Client: A histidine sits among aromatic and methionine side chains on the strands of peroxynitrite isomerase, facing my nanobody. What suits that site?

The target is: MSEEKTPHGVLGPLAGFAGRWAGGGEGHYPTIDDFAYEEEIDFSWDGRPFLTYLSRTWAPGRARPMHTETGFLRAVGGGEAELLVTQPTGFTEIHRGPAESGGPGDAVFAPEQLHIAGSPDAKPVHGVRRRFTVDGDTLTYELWMAHADTPMTHHLSAALHRRG

The starting nanobody is: DVQLVESGGGLVQPGGSLRLSCAASGFTFSDADMGWFRQAPGKEREFIGAIDGWDGSDYYEVSEKGRFTISRDNSKNTLYLQMNSLRPEDTAVYYCAATELPFAYYVFEYWGQGTLVTVSS

Modelled complex:
Amino acid sequence: MSEEKTPHGVLGPLAGFAGRWAGGGEGHYPTIDDFAYEEEIDFSWDGRPFLTYLSRTWAPGRARPMHTETGFLRAVGGGEAELLVTQPTGFTEIHRGPAESGGPGDAVFAPEQLHIAGSPDAKPVHGVRRRFTVDGDTLTYELWMAHADTPMTHHLSAALHRRG
Amino acid sequence: DVQLVESGGGLVQPGGSLRLSCAASGFTFSDADMGWFRQAPGKEREFIGAIDGWDGSDYYEVSEKGRFTISRDNSKNTLYLQMNSLRPEDTAVYYCAATELPFAYYVFEYWGQGTLVTVSS
Repeated sequence: MSEEKTPHGVLGPLAGFAGRWAGGGEGHYPTIDDFAYEEEIDFSWDGRPFLTYLSRTWAPGRARPMHTETGFLRAVGGGEAELLVTQPTGFTEIHRGPAESGGPGDAVFAPEQLHIAGSPDAKPVHGVRRRFTVDGDTLTYELWMAHADTPMTHHLSAALHRRG
Repeated sequence: DVQLVESGGGLVQPGGSLRLSCAASGFTFSDADMGWFRQAPGKEREFIGAIDGWDGSDYYEVSEKGRFTISRDNSKNTLYLQMNSLRPEDTAVYYCAATELPFAYYVFEYWGQGTLVTVSS
């Protein structure tokens, strides 16, 4: 057994996120009809103090692809973490805040948005807030968005279960 | 006021072609993703395909690829659907849709009133 290669030993409070996750979520927003989706999230670890993040979503029954985003969830010291995410809709997000763990398989990361930057043709997103919770084999998240004339408003929620 | 107005529908014989247009106003057309849907009598509205405002990338339901082509002309704020090799089962009201939302491709905010296409001998 090599403790130097375990997620807990290197990632600290982020260790609970490591792995592959699958499940589904729901979307709501003042400007659209409600919708449902299926999702896979991969938090890949290669032994360094960060996770590679990939999320993919589909319409129910995997009928068609819907969304993809990718980035990094990194340990930054002092019990803090950052999530860096790149959006194919033309913007990037940096989130930073405390990451906490109640045990080896648990984690909570509820950062504040530090920065959001868009290319000139990016969608008109003015803010994103995210909250991730791992409780054993269950990953949940909430996402809030400020978009166009809509202020910061809850948009997405999902529950995923650990796979493989 | 966001408006999407479809035109170009009508009666066509099997094997024929039609080109639908969707005139858009009330938003920055070049920023929006655009899509086409259809609804046959007694059926749920179904997705045909979409085209990205950003770089013109397109996506089609697999069964419709090769017969239908989506295009856009940002200088005219107009979306097009070219339909070839039409079949009676393509009979439907065709809807144009648009969105500026970032986190769920092909979830649309704005919808047109529709244009009827009838494929019949």

Consultant: That is the target's H67, numbering each chain sequentially rather than by an antibody scheme. Positions 100 to 109 here always mean the binder's CDR3, which makes most of the contacts. Every structure and outcome we discuss is a computed prediction, not a measurement.

Client: Would you keep E100L or drop it?

Consultant: Keep it; predicted binding improves, making this the working design. Like the glutamate, leucine rests against the target's P124 and hydrogen-bonds through its backbone to H147, although neighbouring L101 loses touch with that histidine. The benefit may come from no longer partly burying a charge against proline.

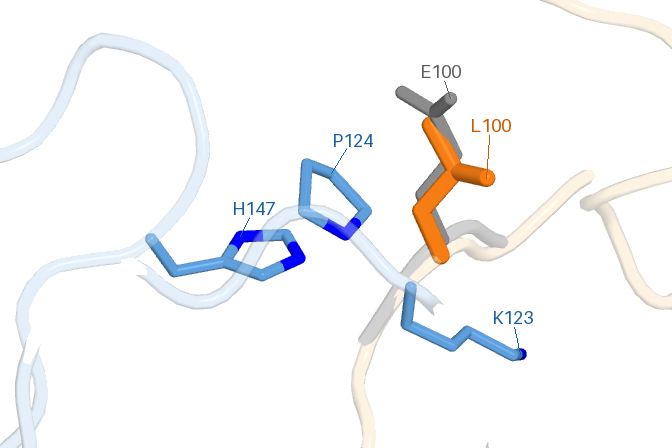
E100L beside target K123, P124 and H147, with the old side chain gray, the new one orange and target residues blue. Here and below, any dashes link polar atoms that lie close in one sampled model; the text goes by what most predictions agree on, which may be fewer bonds.

Client: What is the net effect of E109D?

Consultant: A large predicted loss, so E109 stays. The glutamate hydrogen-bonds to the target's T31 and lies against T31 and I32, whereas the mutant cannot be placed reliably. Aspartate has the same charge but is one carbon shorter, which suggests that reach matters.

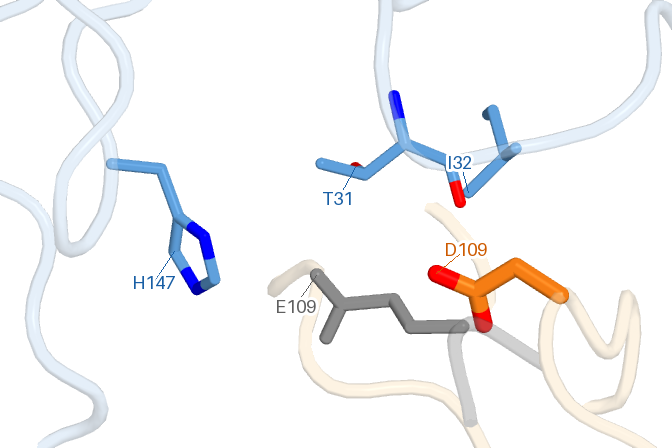
E109D with target T31, I32 and H147.

Client: P102Y with Y105S: tighter, looser or the same?

Consultant: Looser in the prediction, so neither is kept. Y102 gains a hydrogen bond to the target's E93, and S105 still holds target M66 but leaves H67. Meanwhile the binder's D33 loses its salt bridge to target K123, and F103 loses target Q87 and F91. The added bulk may displace F103, but either mutation could be responsible.

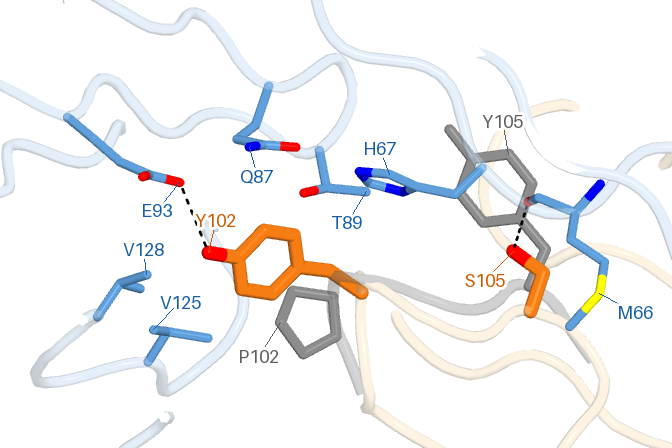
P102Y and Y105S among target M66, H67, Q87, T89 and E93.

Client: Would you keep L100E combined with F108L?

Consultant: Drop it; predicted binding suffers badly, and no dependable pose emerges. Position 100 regains the less favoured glutamate, replacing the leucine beside target P124. F108 only grazes target I32, though its ring might support the loop itself. The pair does not separate these effects.

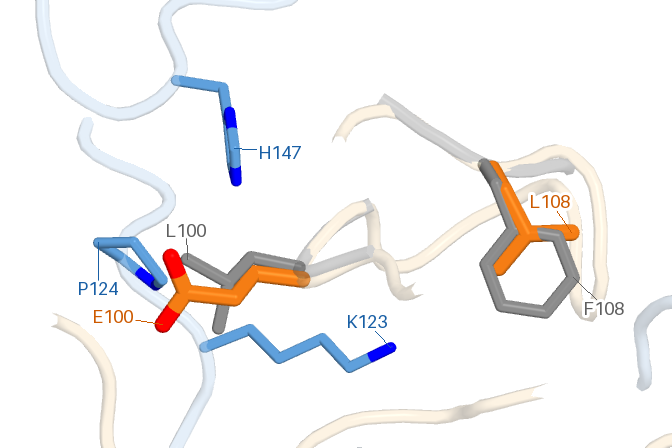
L100E and F108L, shown with target K123, P124 and H147.

Client: What does L100T do on balance?

Consultant: No net effect is predicted, and L100 stays. Threonine preserves the contacts with target P124 and H147 and adds a hydrogen bond to the latter, while E109 loses its hold on target T31. With leucine and threonine both ahead of glutamate, being uncharged may matter more here than being greasy.

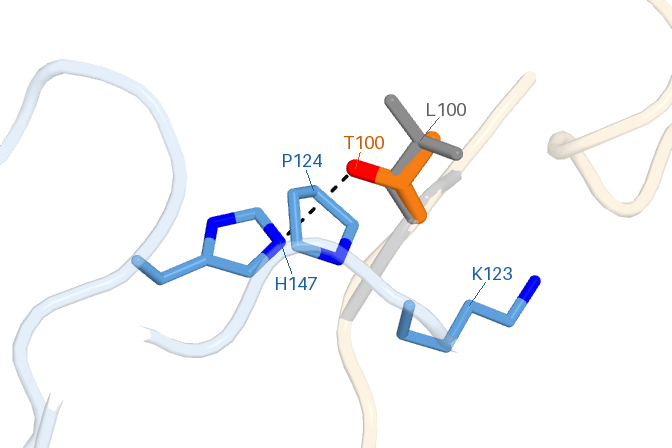
L100T beside target K123, P124 and H147.

Client: Your verdict on F103P?

Consultant: Far looser, as modelled, so F103 stays. Its ring fills a pocket lined by the target's H67, Q87, F91, V128, L143, M145 and H155. The mutant has no trustworthy placement, plausibly because proline cannot fill that space and also constrains the backbone.

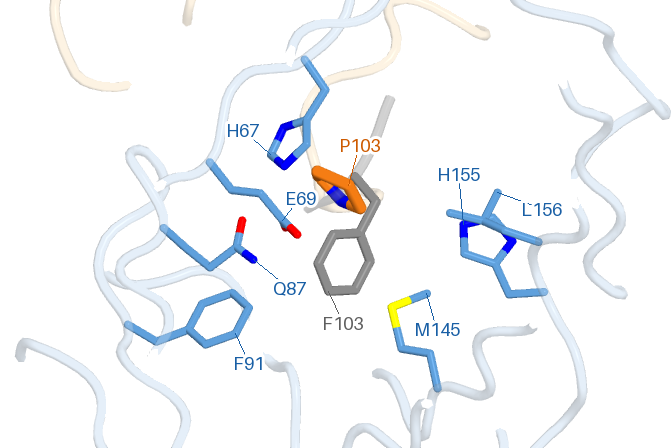
F103P with target H67, Q87, F91, M145 and H155.

Client: Keep or drop W54L together with A104F?

Consultant: Keep both in the working design; predicted binding improves. Alanine meets only the target's F35, while phenylalanine also reaches Y37, T57, M66, H67 and L156. New hydrogen bonds join F103's backbone to target H67 and E109 to target H147, though L100 loses its own to H147. Binder position 54, in CDR2, just brushes target P88 either way. Filling the largely hydrophobic patch is the likelier explanation, but neither mutation appears alone.

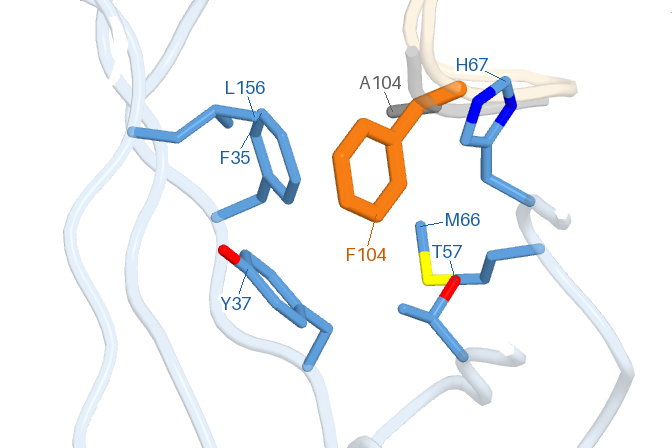
A104F among target F35, Y37, T57, M66, H67 and L156.

Client: What is the net result of P102Y by itself?

Consultant: A large loss in computed binding, so proline stays. It sits against the target's F91, M145 and H147, with a backbone hydrogen bond to T89. Tyrosine gives up that bond, M145 and H147, and extends toward target A122, K123 and V125, while L100 comes off P124. Both mutants carrying Y102 fare worse, suggesting that a compact residue fits better.

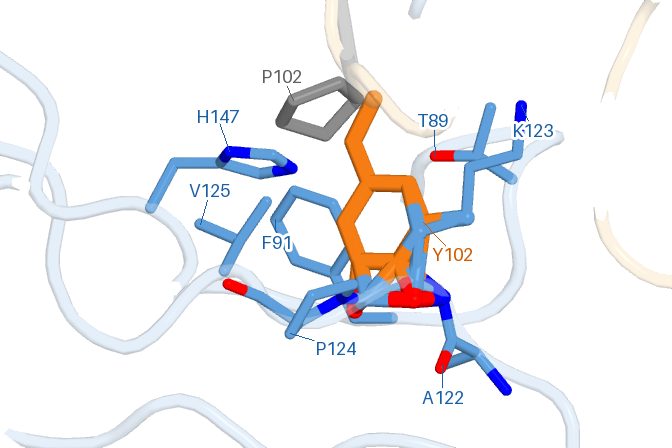
P102Y with target T89, F91, A122, K123, V125 and H147.

Client: Is L101Q tighter, looser or the same?

Consultant: About the same by prediction, and L101 remains. Leucine here touches the target's H155, while glutamine touches I32 instead. This position changes partners from model to model, so it probably does not depend on a snug hydrophobic fit.

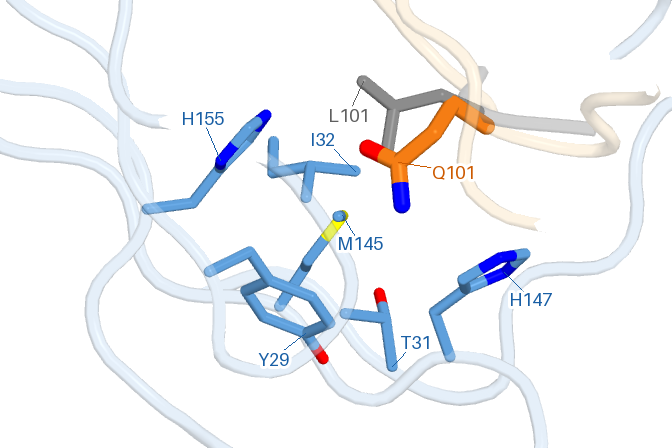
L101Q near target Y29, I32, H147 and H155.

Client: Would you take F103N forward?

Consultant: No; predicted binding drops sharply. Asparagine still touches the target's H67, but loses the backbone hydrogen bond to it and the rest of the pocket. E109 also loses its hydrogen bonds to target T31 and H147. Together with the proline result, this points to a need for a large nonpolar side chain.

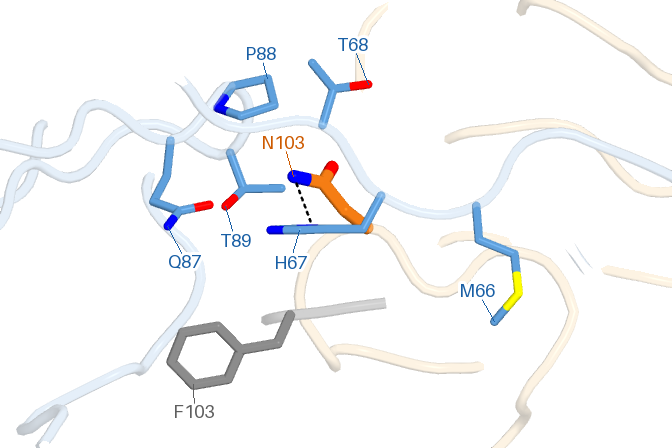
F103N, with the old binder laid onto the new pose, near target M66, H67, Q87 and T89.

Client: What do D31T, D58T and F104M add up to?

Consultant: A net predicted gain, and all three join the working design. In CDR1, threonine removes a negative charge near the target's D121, which may relieve repulsion. Binder position 58, in CDR2, has no lasting target contact before or after. Flexible methionine covers the same target patch as phenylalanine, apart from H67. No single mutation can take the credit.

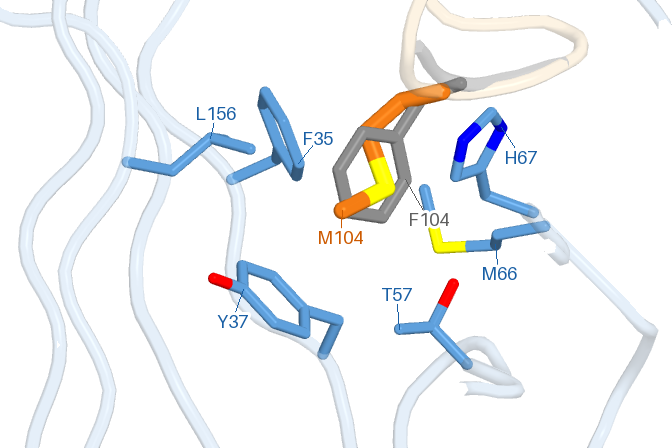
F104M among target F35, Y37, T57, M66, H67 and L156.

Client: And the verdict on D55S?

Consultant: Tighter, as predicted, so it is carried forward. Neither side chain at this CDR2 position consistently touches the target, so direct contact does not explain it. Elsewhere, the binder's T31 gains a backbone hydrogen bond to target K123, binder L54 settles against target D121, and F103 reaches target E93. Shedding negative charge might ease the approach to D121.

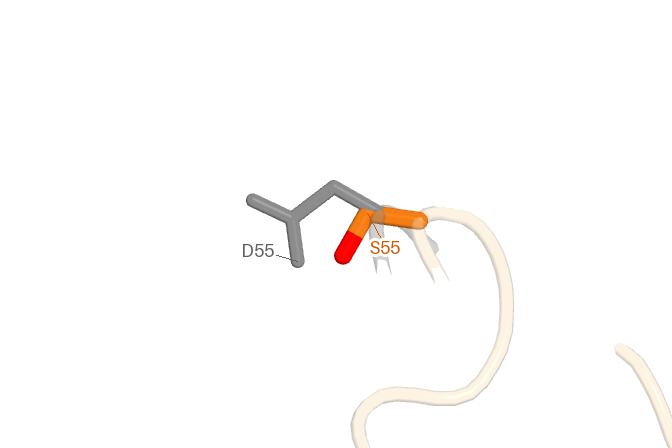
D55S, with no target residue close enough to be drawn.

Client: Is the mutant with P102Q, F103D and F108T one to keep or drop?

Consultant: Drop it; expected binding suffers greatly, with no convincing bound arrangement. P102 and F103 both lean on the target's F91 and M145, while F108 only skims its T31 and I32. Putting aspartate in a mostly nonpolar pocket is probably costly, though the other mutations may contribute.

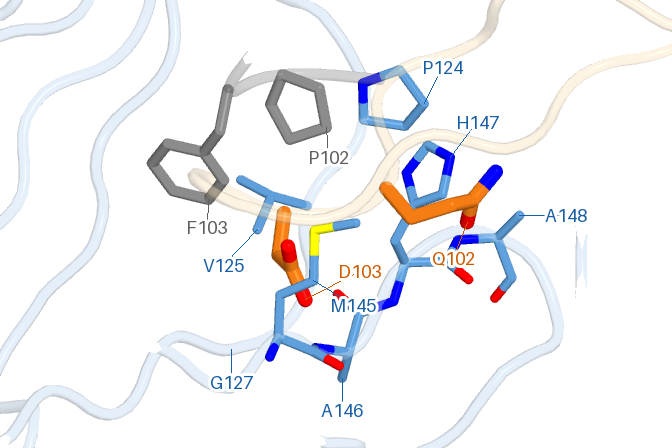
F103D and P102Q, laid onto the earlier design's pose, near target P124, V125, M145 and H147.

Client: What is the overall effect of Y106I?

Consultant: A net predicted loss, so tyrosine stays. It spans the target's R64 and P65, whereas isoleucine reaches only R64, and the binder's framework F47 loses that arginine too. A broad, flat ring may cover this loop better than a short, branched chain.

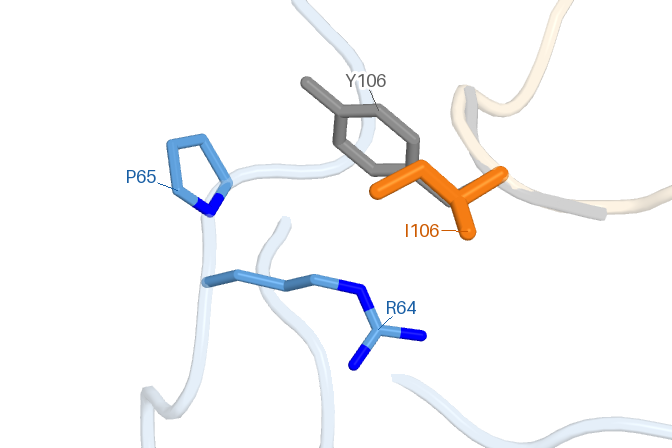
Y106I beside target R64 and P65.

Client: Tighter, looser or the same for L54K, Y105W and E109Y together?

Consultant: Much looser by prediction, and none is kept. In the working design, binder L54 touches target D121, Y105 pairs backbones with target M66 and rests on T89, and E109 hydrogen-bonds to target T31 and H147. The larger rings might crowd the site or break those bonds, but the mutant's placement is too uncertain to tell.

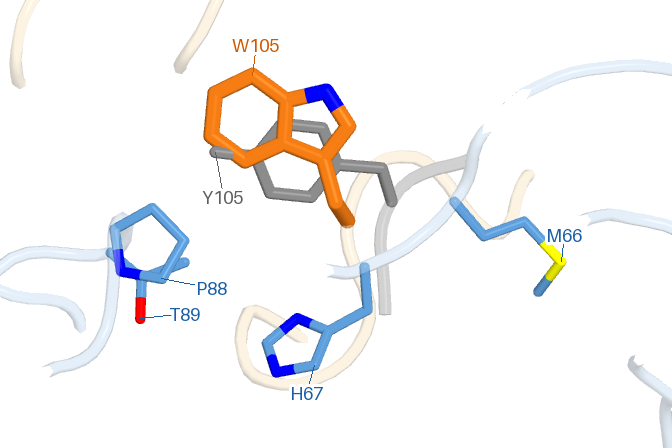
Y105W with target M66, H67, P88 and T89.

Client: Which design comes out best overall?

Consultant: The one carrying D31T, W54L, D55S, D58T, E100L and A104M. Its predicted binding is far better than the start's, and its interface is modelled with confidence.

Its sequence is: DVQLVESGGGLVQPGGSLRLSCAASGFTFSTADMGWFRQAPGKEREFIGAIDGLSGSTYYEVSEKGRFTISRDNSKNTLYLQMNSLRPEDTAVYYCAATLLPFMYYVFEYWGQGTLVTVSS

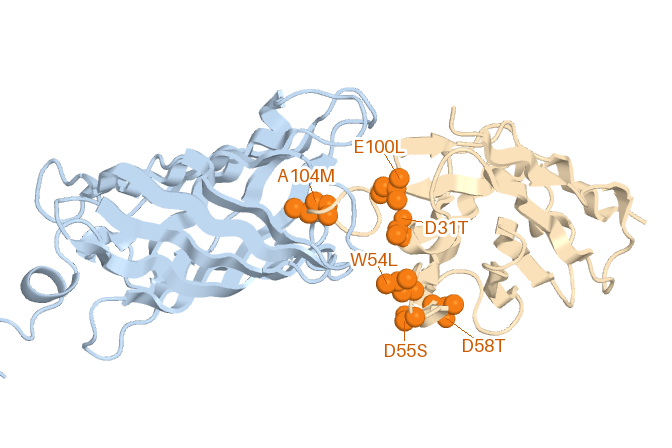
The whole final complex, with the target pale blue, the binder pale orange and side chains that differ from the start as orange spheres.

Client: So what does this target want from a binder?

Consultant: The predictions favour a CDR3 with compact proline at 102 and phenylalanine at 103, filling the pocket by target H67, F91 and M145. They also appear to favour a sizeable hydrophobic residue at 104, although that position only changes alongside others. Around this core, they support Y105's backbone pairing with target M66, an aromatic ring at 106 over target R64 and P65, and glutamate's reach at 109.

Position 100 does better uncharged, and 101 accepts leucine or glutamine. Less negative charge in CDR1 and CDR2 seems helpful, most clearly at binder position 55, though the binder's D33 retains its salt bridge to target K123. The predictions argue against tyrosine at 102, small or polar residues at 103, isoleucine at 106 and a shorter acid at 109.